Target, bacterial serine O-acetyltransferase: MNSLFQDWDVNVGNPKGRAVLVFWRLCRAIRSLPGGLWLLGSPLLLLYVVGVEWIMGIELGYSTRIGTRLRLYHASGLVVHPAAVIGDDCILRQGVTIGYRQAGEGVPVLGNNVEIGCGAILLGAIRVGDGAKIGAGAVVIKDVPAGAVAAGNPAKVIRAQQA

Starting minibinder: DEVEKVEKVFKELLEEIKKKYKEYKQDKGKDDKEVMIELLEIILEYFKELIKILEKNKDDPDAKIILFMMKLAYIMLKIMYGALKKEKDNN

In silico complex, binder last:
Amino acid sequence: MNSLFQDWDVNVGNPKGRAVLVFWRLCRAIRSLPGGLWLLGSPLLLLYVVGVEWIMGIELGYSTRIGTRLRLYHASGLVVHPAAVIGDDCILRQGVTIGYRQAGEGVPVLGNNVEIGCGAILLGAIRVGDGAKIGAGAVVIKDVPAGAVAAGNPAKVIRAQQA
Amino acid sequence: DEVEKVEKVFKELLEEIKKKYKEYKQDKGKDDKEVMIELLEIILEYFKELIKILEKNKDDPDAKIILFMMKLAYIMLKIMYGALKKEKDNN
Repeated sequence: MNSLFQDWDVNVGNPKGRAVLVFWRLCRAIRSLPGGLWLLGSPLLLLYVVGVEWIMGIELGYSTRIGTRLRLYHASGLVVHPAAVIGDDCILRQGVTIGYRQAGEGVPVLGNNVEIGCGAILLGAIRVGDGAKIGAGAVVIKDVPAGAVAAGNPAKVIRAQQA
Repeated sequence: DEVEKVEKVFKELLEEIKKKYKEYKQDKGKDDKEVMIELLEIILEYFKELIKILEKNKDDPDAKIILFMMKLAYIMLKIMYGALKKEKDNN
């Protein structure tokens, strides 16, 4: 079992992000229990969906594949498709959408150390490489190379890989 | 320190649930409802301990939100436990 607090130290001064992520990690551990034992934790799963997703407006499902040390800032209006993949050491902010462009198409895969600016929209079967930075409000519909900075609508690489 | 205590208690809970589940699967004479009631009793006891640990820091913003969520979960688990006990006693 991975630590419930694996995101704690990277979210110093962020009680909301810390609480959401501890709750997310707890729900993930519960849902992974074998043999239907996860039903014993269903009150916590329900509290997550209603409290975090519906009331706080942070649609980050506990089935989504997310690495460790996630930084989660403000996060209201965050919408992440459950099939998305997010690597280690990523940063997500309020108003970000990560999903498919059209039904039946894939969803974004984010590498490690990816930083997503607030209000950015990432759509479709795209790969965002390690260390990439996505500008606030960007609309990303094509791959972003590792270390690159992408911005605009539609997003363009405005700075190539930084050494 | 409190983070480590919470983590340890939660880990012990999961291990005890898995252990009891294995014992139950080997004992074909046990009723499923009785097993669920026993597991809920264990869960409720561990939640009481988790809440006690968190209440030591109830003024800390980090602990306050988690404590509130754990107290709500505890209430819901007690309701579920009570409902299962009532159904068993009425049969």

The site was a largely hydrophobic surface formed by the target's N-terminal loop and the helices after it. The binder's first helix ran from target Phe5 to Leu37, its second lay against target Leu40 and Leu44, and its third reached from target Trp8 and Arg18 to Leu47. All structures and binding effects described here were computed, not measured.

## Step 1

Mutating lysine 5 to glutamine, tyrosine 21 to arginine and lysine 58 to proline put the design far behind in the prediction. No reliable complex was modelled. Of the replaced residues, only Tyr21 had steadily touched the target, lying against Leu37 and hydrogen-bonding to the Gly35 backbone. Losing its ring may have mattered, though the other mutations could also have contributed.

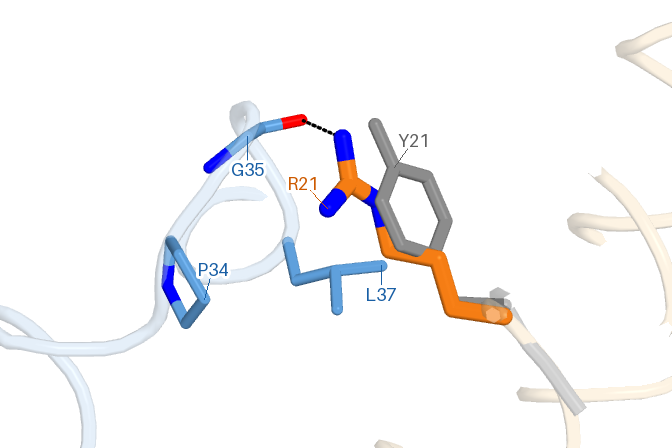
Tyrosine 21 to arginine near target Pro34, Gly35 and Leu37, with the old side chain gray, the new one orange and target residues blue. These views use one predicted model apiece and draw its polar contacts as dashes; the text counts only contacts that most of the models share.

## Step 2

Glutamate 7 to glutamine, tyrosine 21 to phenylalanine and phenylalanine 47 to tryptophan gave a much poorer predicted binder, again without a dependable placement. The mutations removed a charge that had hydrogen-bonded to target Ser3 and the Leu4 backbone, deleted the hydroxyl at position 21, and enlarged the ring beside target Leu44. Their effects could not be separated.

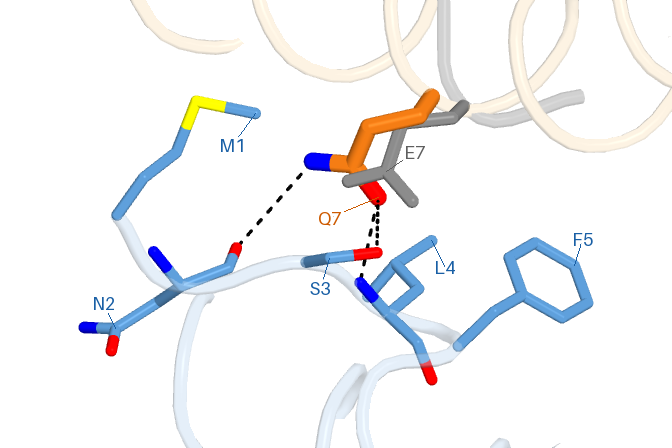
Glutamate 7 to glutamine beside target Ser3, Leu4 and Phe5.

## Step 3

With glutamate 7 to tyrosine, phenylalanine 47 to arginine and alanine 73 to lysine, the design was far less likely to bind, by the model. Its position on the target was uncertain. Binder Phe47 and Ala73 had both touched target Leu44, a nonpolar neighbor probably ill suited to the incoming charges.

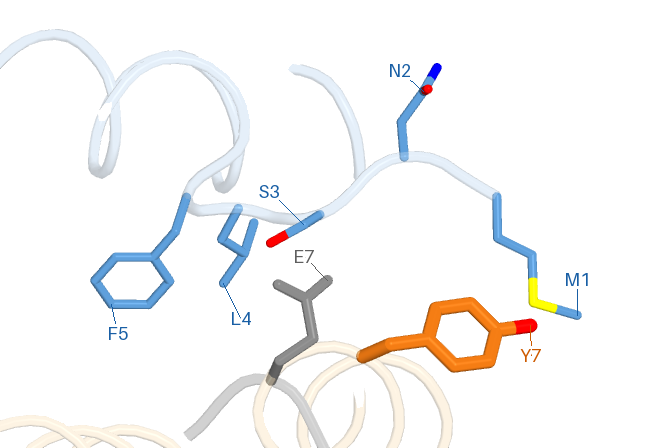
Glutamate 7 to tyrosine beside target Ser3, Leu4 and Phe5.

## Step 4

Tyrosine 21 to methionine, aspartate 62 to glutamine and leucine 77 to phenylalanine were together predicted to diminish binding sharply. No convincing complex emerged. Binder Asp62 had formed a salt bridge with target Arg18, which neutral glutamine could not reproduce, but the changes facing target Leu37 and Pro43 were also possible causes.

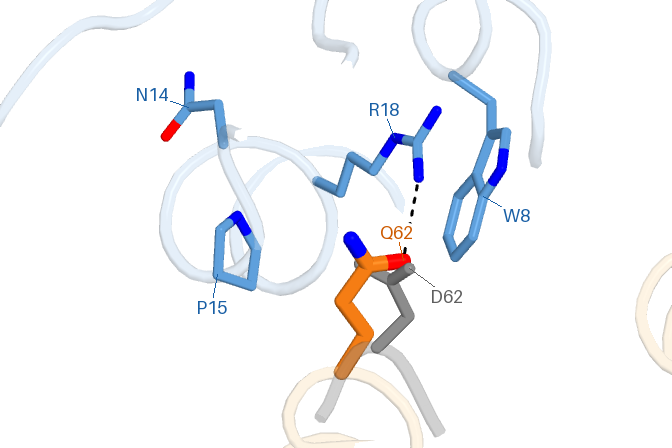
Aspartate 62 to glutamine near target Trp8, Pro15 and Arg18.

## Step 5

Valine 3 to proline and glutamate 7 to aspartate brought the design out ahead in the prediction, and it became the parent. Binder Pro3 kept valine's contact with target Phe5 but not Trp8, while Asp7 retained the hydrogen bonds to target Ser3 and the Leu4 backbone. Neither gained a contact. Proline often suits a helix's first turn, and a shorter acid may have made the same bonds with less flexibility.

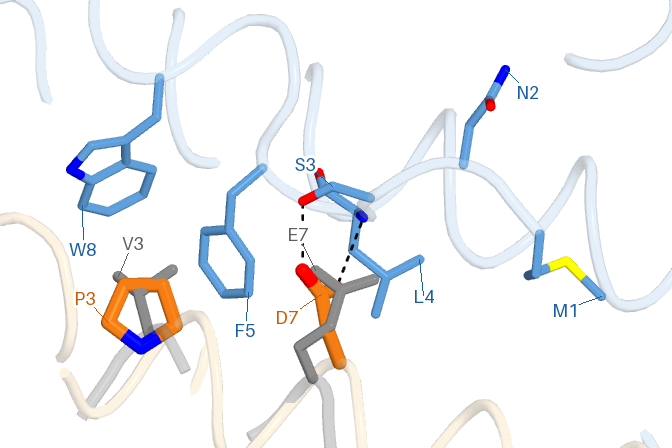
Glutamate 7 to aspartate and valine 3 to proline near target Ser3, Leu4, Phe5 and Trp8.

## Step 6

A variant combining leucine 39 to isoleucine, aspartate 62 to isoleucine and methionine 69 to valine was expected to be a weaker binder. Its Ile62 still touched target Trp8, Pro15 and Arg18 but made no salt bridge, and the shorter Val69 kept target Phe23 while losing Leu47. These losses plausibly outweighed the new contact of Ile39 with target Leu37.

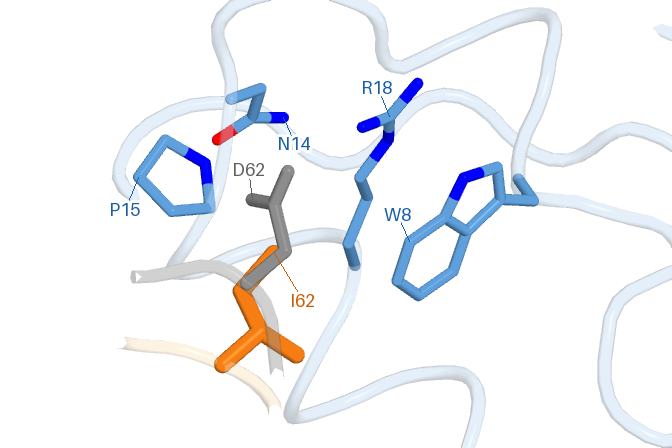
Aspartate 62 to isoleucine near target Trp8, Pro15 and Arg18.

## Step 7

Leucine 14 to histidine with methionine 70 to tyrosine left the design far behind the parent in the prediction. The model could not place it reliably. Binder Leu14 had rested against target Met1 and Leu33, greasy partners for a polar imidazole, while tyrosine added bulk where Met70 had only grazed target Leu26.

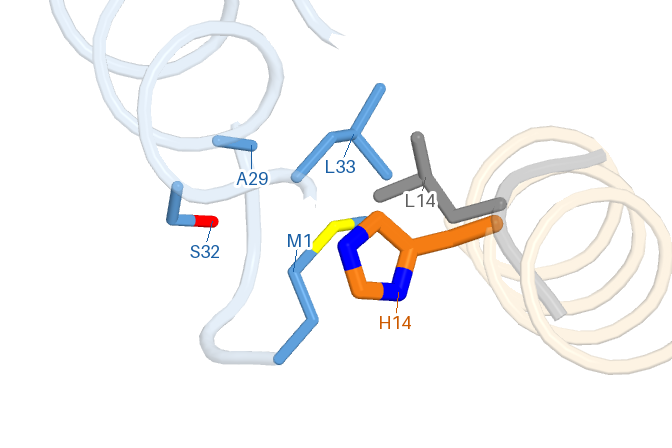
Leucine 14 to histidine near target Met1, Ala29 and Leu33.

## Step 8

Leucine 14 to isoleucine and isoleucine 43 to arginine produced a much poorer predicted binder. Its Ile14 held target Leu33 but lost Met1. Arg43 kept the contact with target Leu40 and added a hydrogen bond to that residue's backbone, which perhaps did not repay the cost of bringing a charge into nonpolar surroundings.

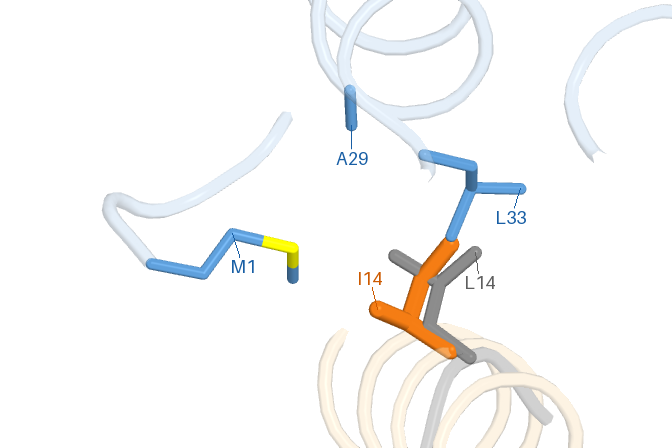
Leucine 14 to isoleucine near target Met1, Ala29 and Leu33.

## Step 9

Glutamate 4 to aspartate, alanine 73 to isoleucine and leucine 77 to histidine were predicted to boost binding, and all were carried into the new parent. Where Leu77 had touched only target Pro43, His77 also met Gly41 and Leu44 and hydrogen-bonded to the Leu40 backbone. Ile73 offered target Leu44 more hydrophobic surface than alanine had, whereas position 4 stayed off the interface. Binder Lys18 and Met70 also gained contacts, with target Pro34 and Leu26 respectively. A closer fit of the third helix was a likely explanation, though no mutation was tested alone.

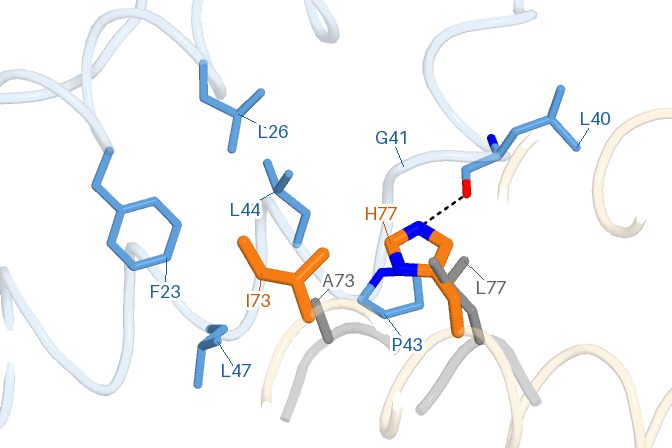
Leucine 77 to histidine and alanine 73 to isoleucine near target Leu40, Gly41, Pro43 and Leu44.

## Step 10

After lysine 11 to glutamine, leucine 39 to serine and isoleucine 65 to alanine, the design was less likely to bind, by the model. Binder Gln11 met target Met1 more fully, and Ser39 still touched target Leu40, but Ala65 lost a faint contact with target Pro15. Shrinking two hydrophobic side chains may have weakened the interface or the binder's own core.

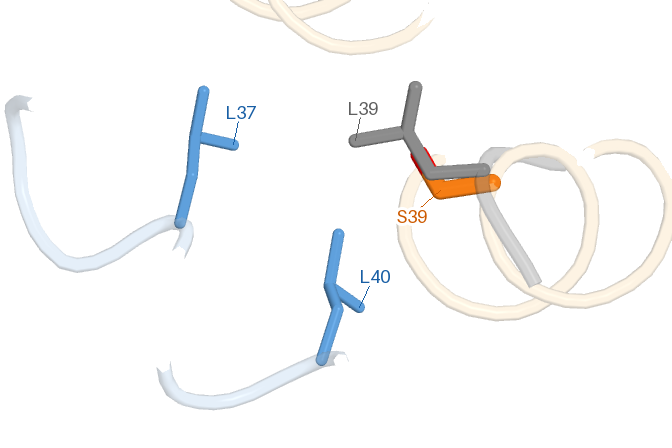
Leucine 39 to serine near target Leu37 and Leu40.

## Step 11

The pairing of leucine 39 to proline with leucine 72 to isoleucine was expected to make a far weaker binder. Its Pro39 touched target Leu37 instead of Leu40, and binder Ile17 lost Leu37. Position 72 only brushed target Leu47 before and after. Proline, lacking a backbone amide hydrogen, may have distorted the second helix.

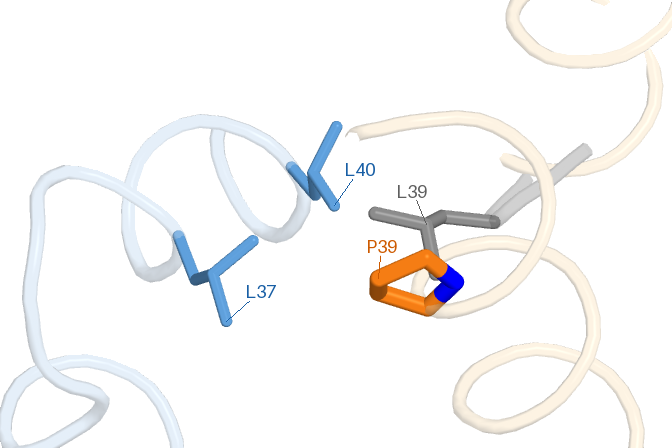
Leucine 39 to proline near target Leu37 and Leu40.

## Step 12

Lysine 18 to tyrosine and methionine 76 to glutamine came out far behind in the prediction. Binder Tyr18 kept target Pro34 but lost Leu33, and Gln76 kept target Pro43 but lost Leu47. Neighboring His77 also drew away from target Gly41 and Leu44, suggesting that this end of the interface had loosened.

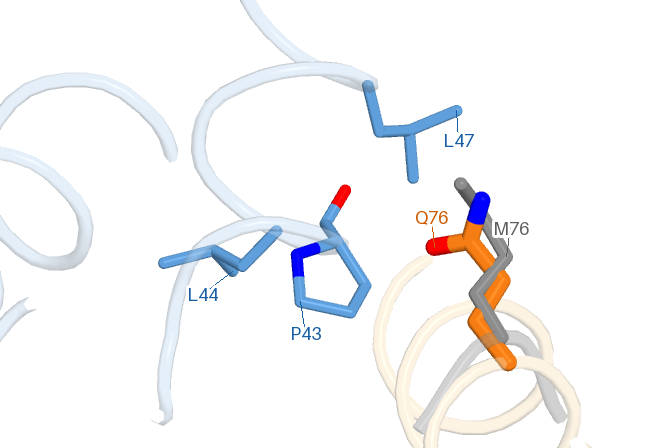
Methionine 76 to glutamine near target Pro43, Leu44 and Leu47.

## Step 13

Returning aspartate 7 to glutamate while mutating leucine 14 to phenylalanine was predicted to diminish binding. Binder Glu7 touched target Phe5 but lacked the bond to the Leu4 backbone. Phe14 extended to target Leu26, Ala29 and Ile30, yet binder Phe10 lost target Met1, Ala29 and Ile30. The new ring appeared to compete with its neighbor for the same surface.

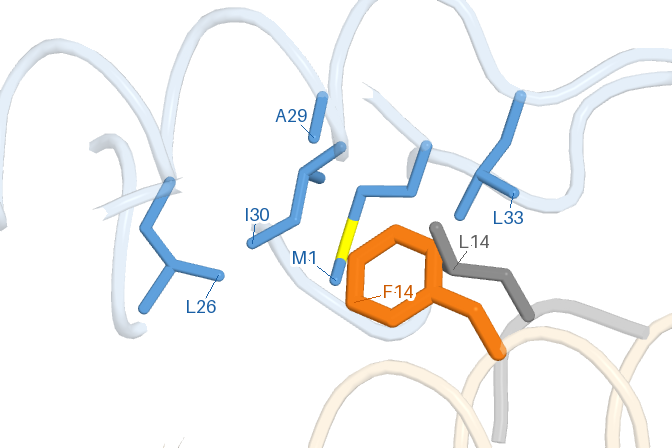
Leucine 14 to phenylalanine near target Met1, Leu26, Ala29, Ile30 and Leu33.

## Step 14

Valine 6 to phenylalanine and methionine 76 to isoleucine made binding much less likely, by the model. Binder Phe6 added target Leu4 to its Phe5 contact, but Ile76 lost target Leu47, as glutamine had. Binder Met70 and His77 also lost target Leu26 and Gly41, respectively. Since isoleucine is nonpolar, methionine's reach may have mattered beyond its hydrophobicity.

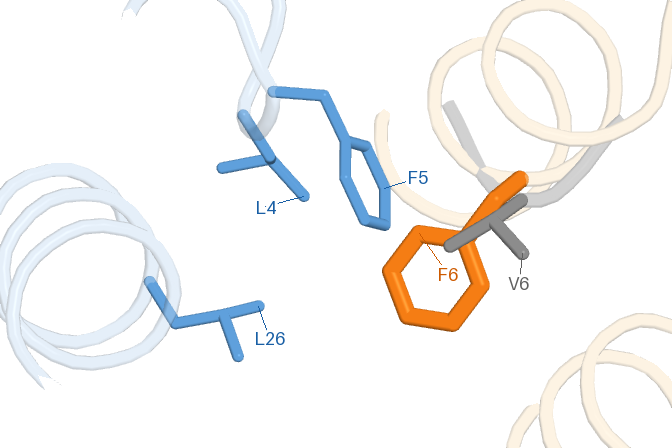
Valine 6 to phenylalanine near target Leu4, Phe5 and Leu26.

## Step 15

Lysine 11 to phenylalanine, isoleucine 17 to valine and histidine 77 to isoleucine yielded a poorer predicted binder. Its Phe11 spread over target Asn2, Ser3 and Leu4, and Val17 retained target Leu37. Ile77, however, only skimmed target Pro43 and could not replace histidine's hydrogen bond, probably the more important change.

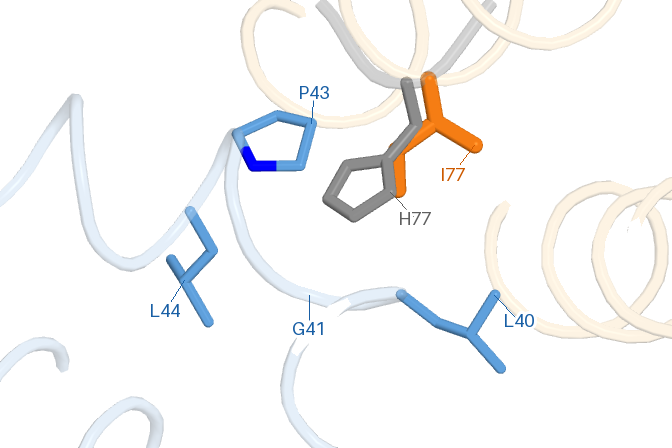
Histidine 77 to isoleucine near target Leu40, Gly41, Pro43 and Leu44.

## Step 16

With leucine 40 to lysine and isoleucine 73 to lysine, the design was expected to be a much weaker binder, and no trustworthy complex was modelled. The original side chains had met target Leu40 and Leu44, respectively. As in step 3, charge on this hydrophobic face was the likely problem.

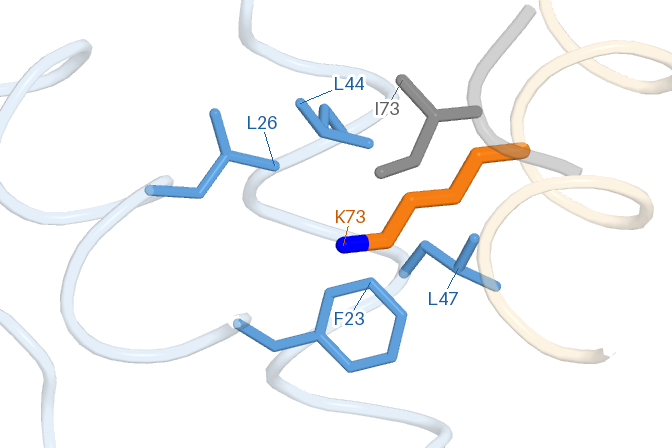
Isoleucine 73 to lysine near target Phe23, Leu26, Leu44 and Leu47.

## Final design

The best design was the one from step 9: DEPDKVDKVFKELLEEIKKKYKEYKQDKGKDDKEVMIELLEIILEYFKELIKILEKNKDDPDAKIILFMMKLIYIMHKIMYGALKKEKDNN

It carried Pro3, Asp4, Asp7, Ile73 and His77, had a confidently modelled interface, and was a far better predicted binder than the start.

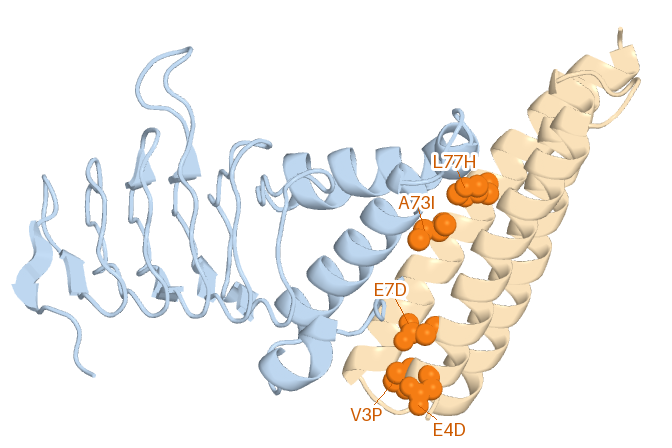
The final complex, with the target pale blue, the binder pale orange and side chains differing from the start as orange spheres.

The predictions favored a broad hydrophobic face, although mutations were always combined and individual preferences remained inferences. Binder Phe10 and Leu14 covered the patch around target Met1, Ile30 and Leu33, while Ile17 and Tyr21 met target Leu37. Aliphatic residues at binder positions 39, 40 and 43 surrounded target Leu40. Along the third helix, Ile66, Met69, Ile73 and the long Met76 covered target Val22, Phe23, Leu44 and Leu47.

Polar groups were favored where they had specific partners: Asp7 at target Ser3 and the Leu4 backbone, Asp62 at target Arg18, and His77 at the target Leu40 backbone. The predictions argued against positive charges facing target Leu40 or Leu44, proline within the second helix, bulk that displaced Phe10, and replacing Tyr21, Leu39, Asp62 or Met76.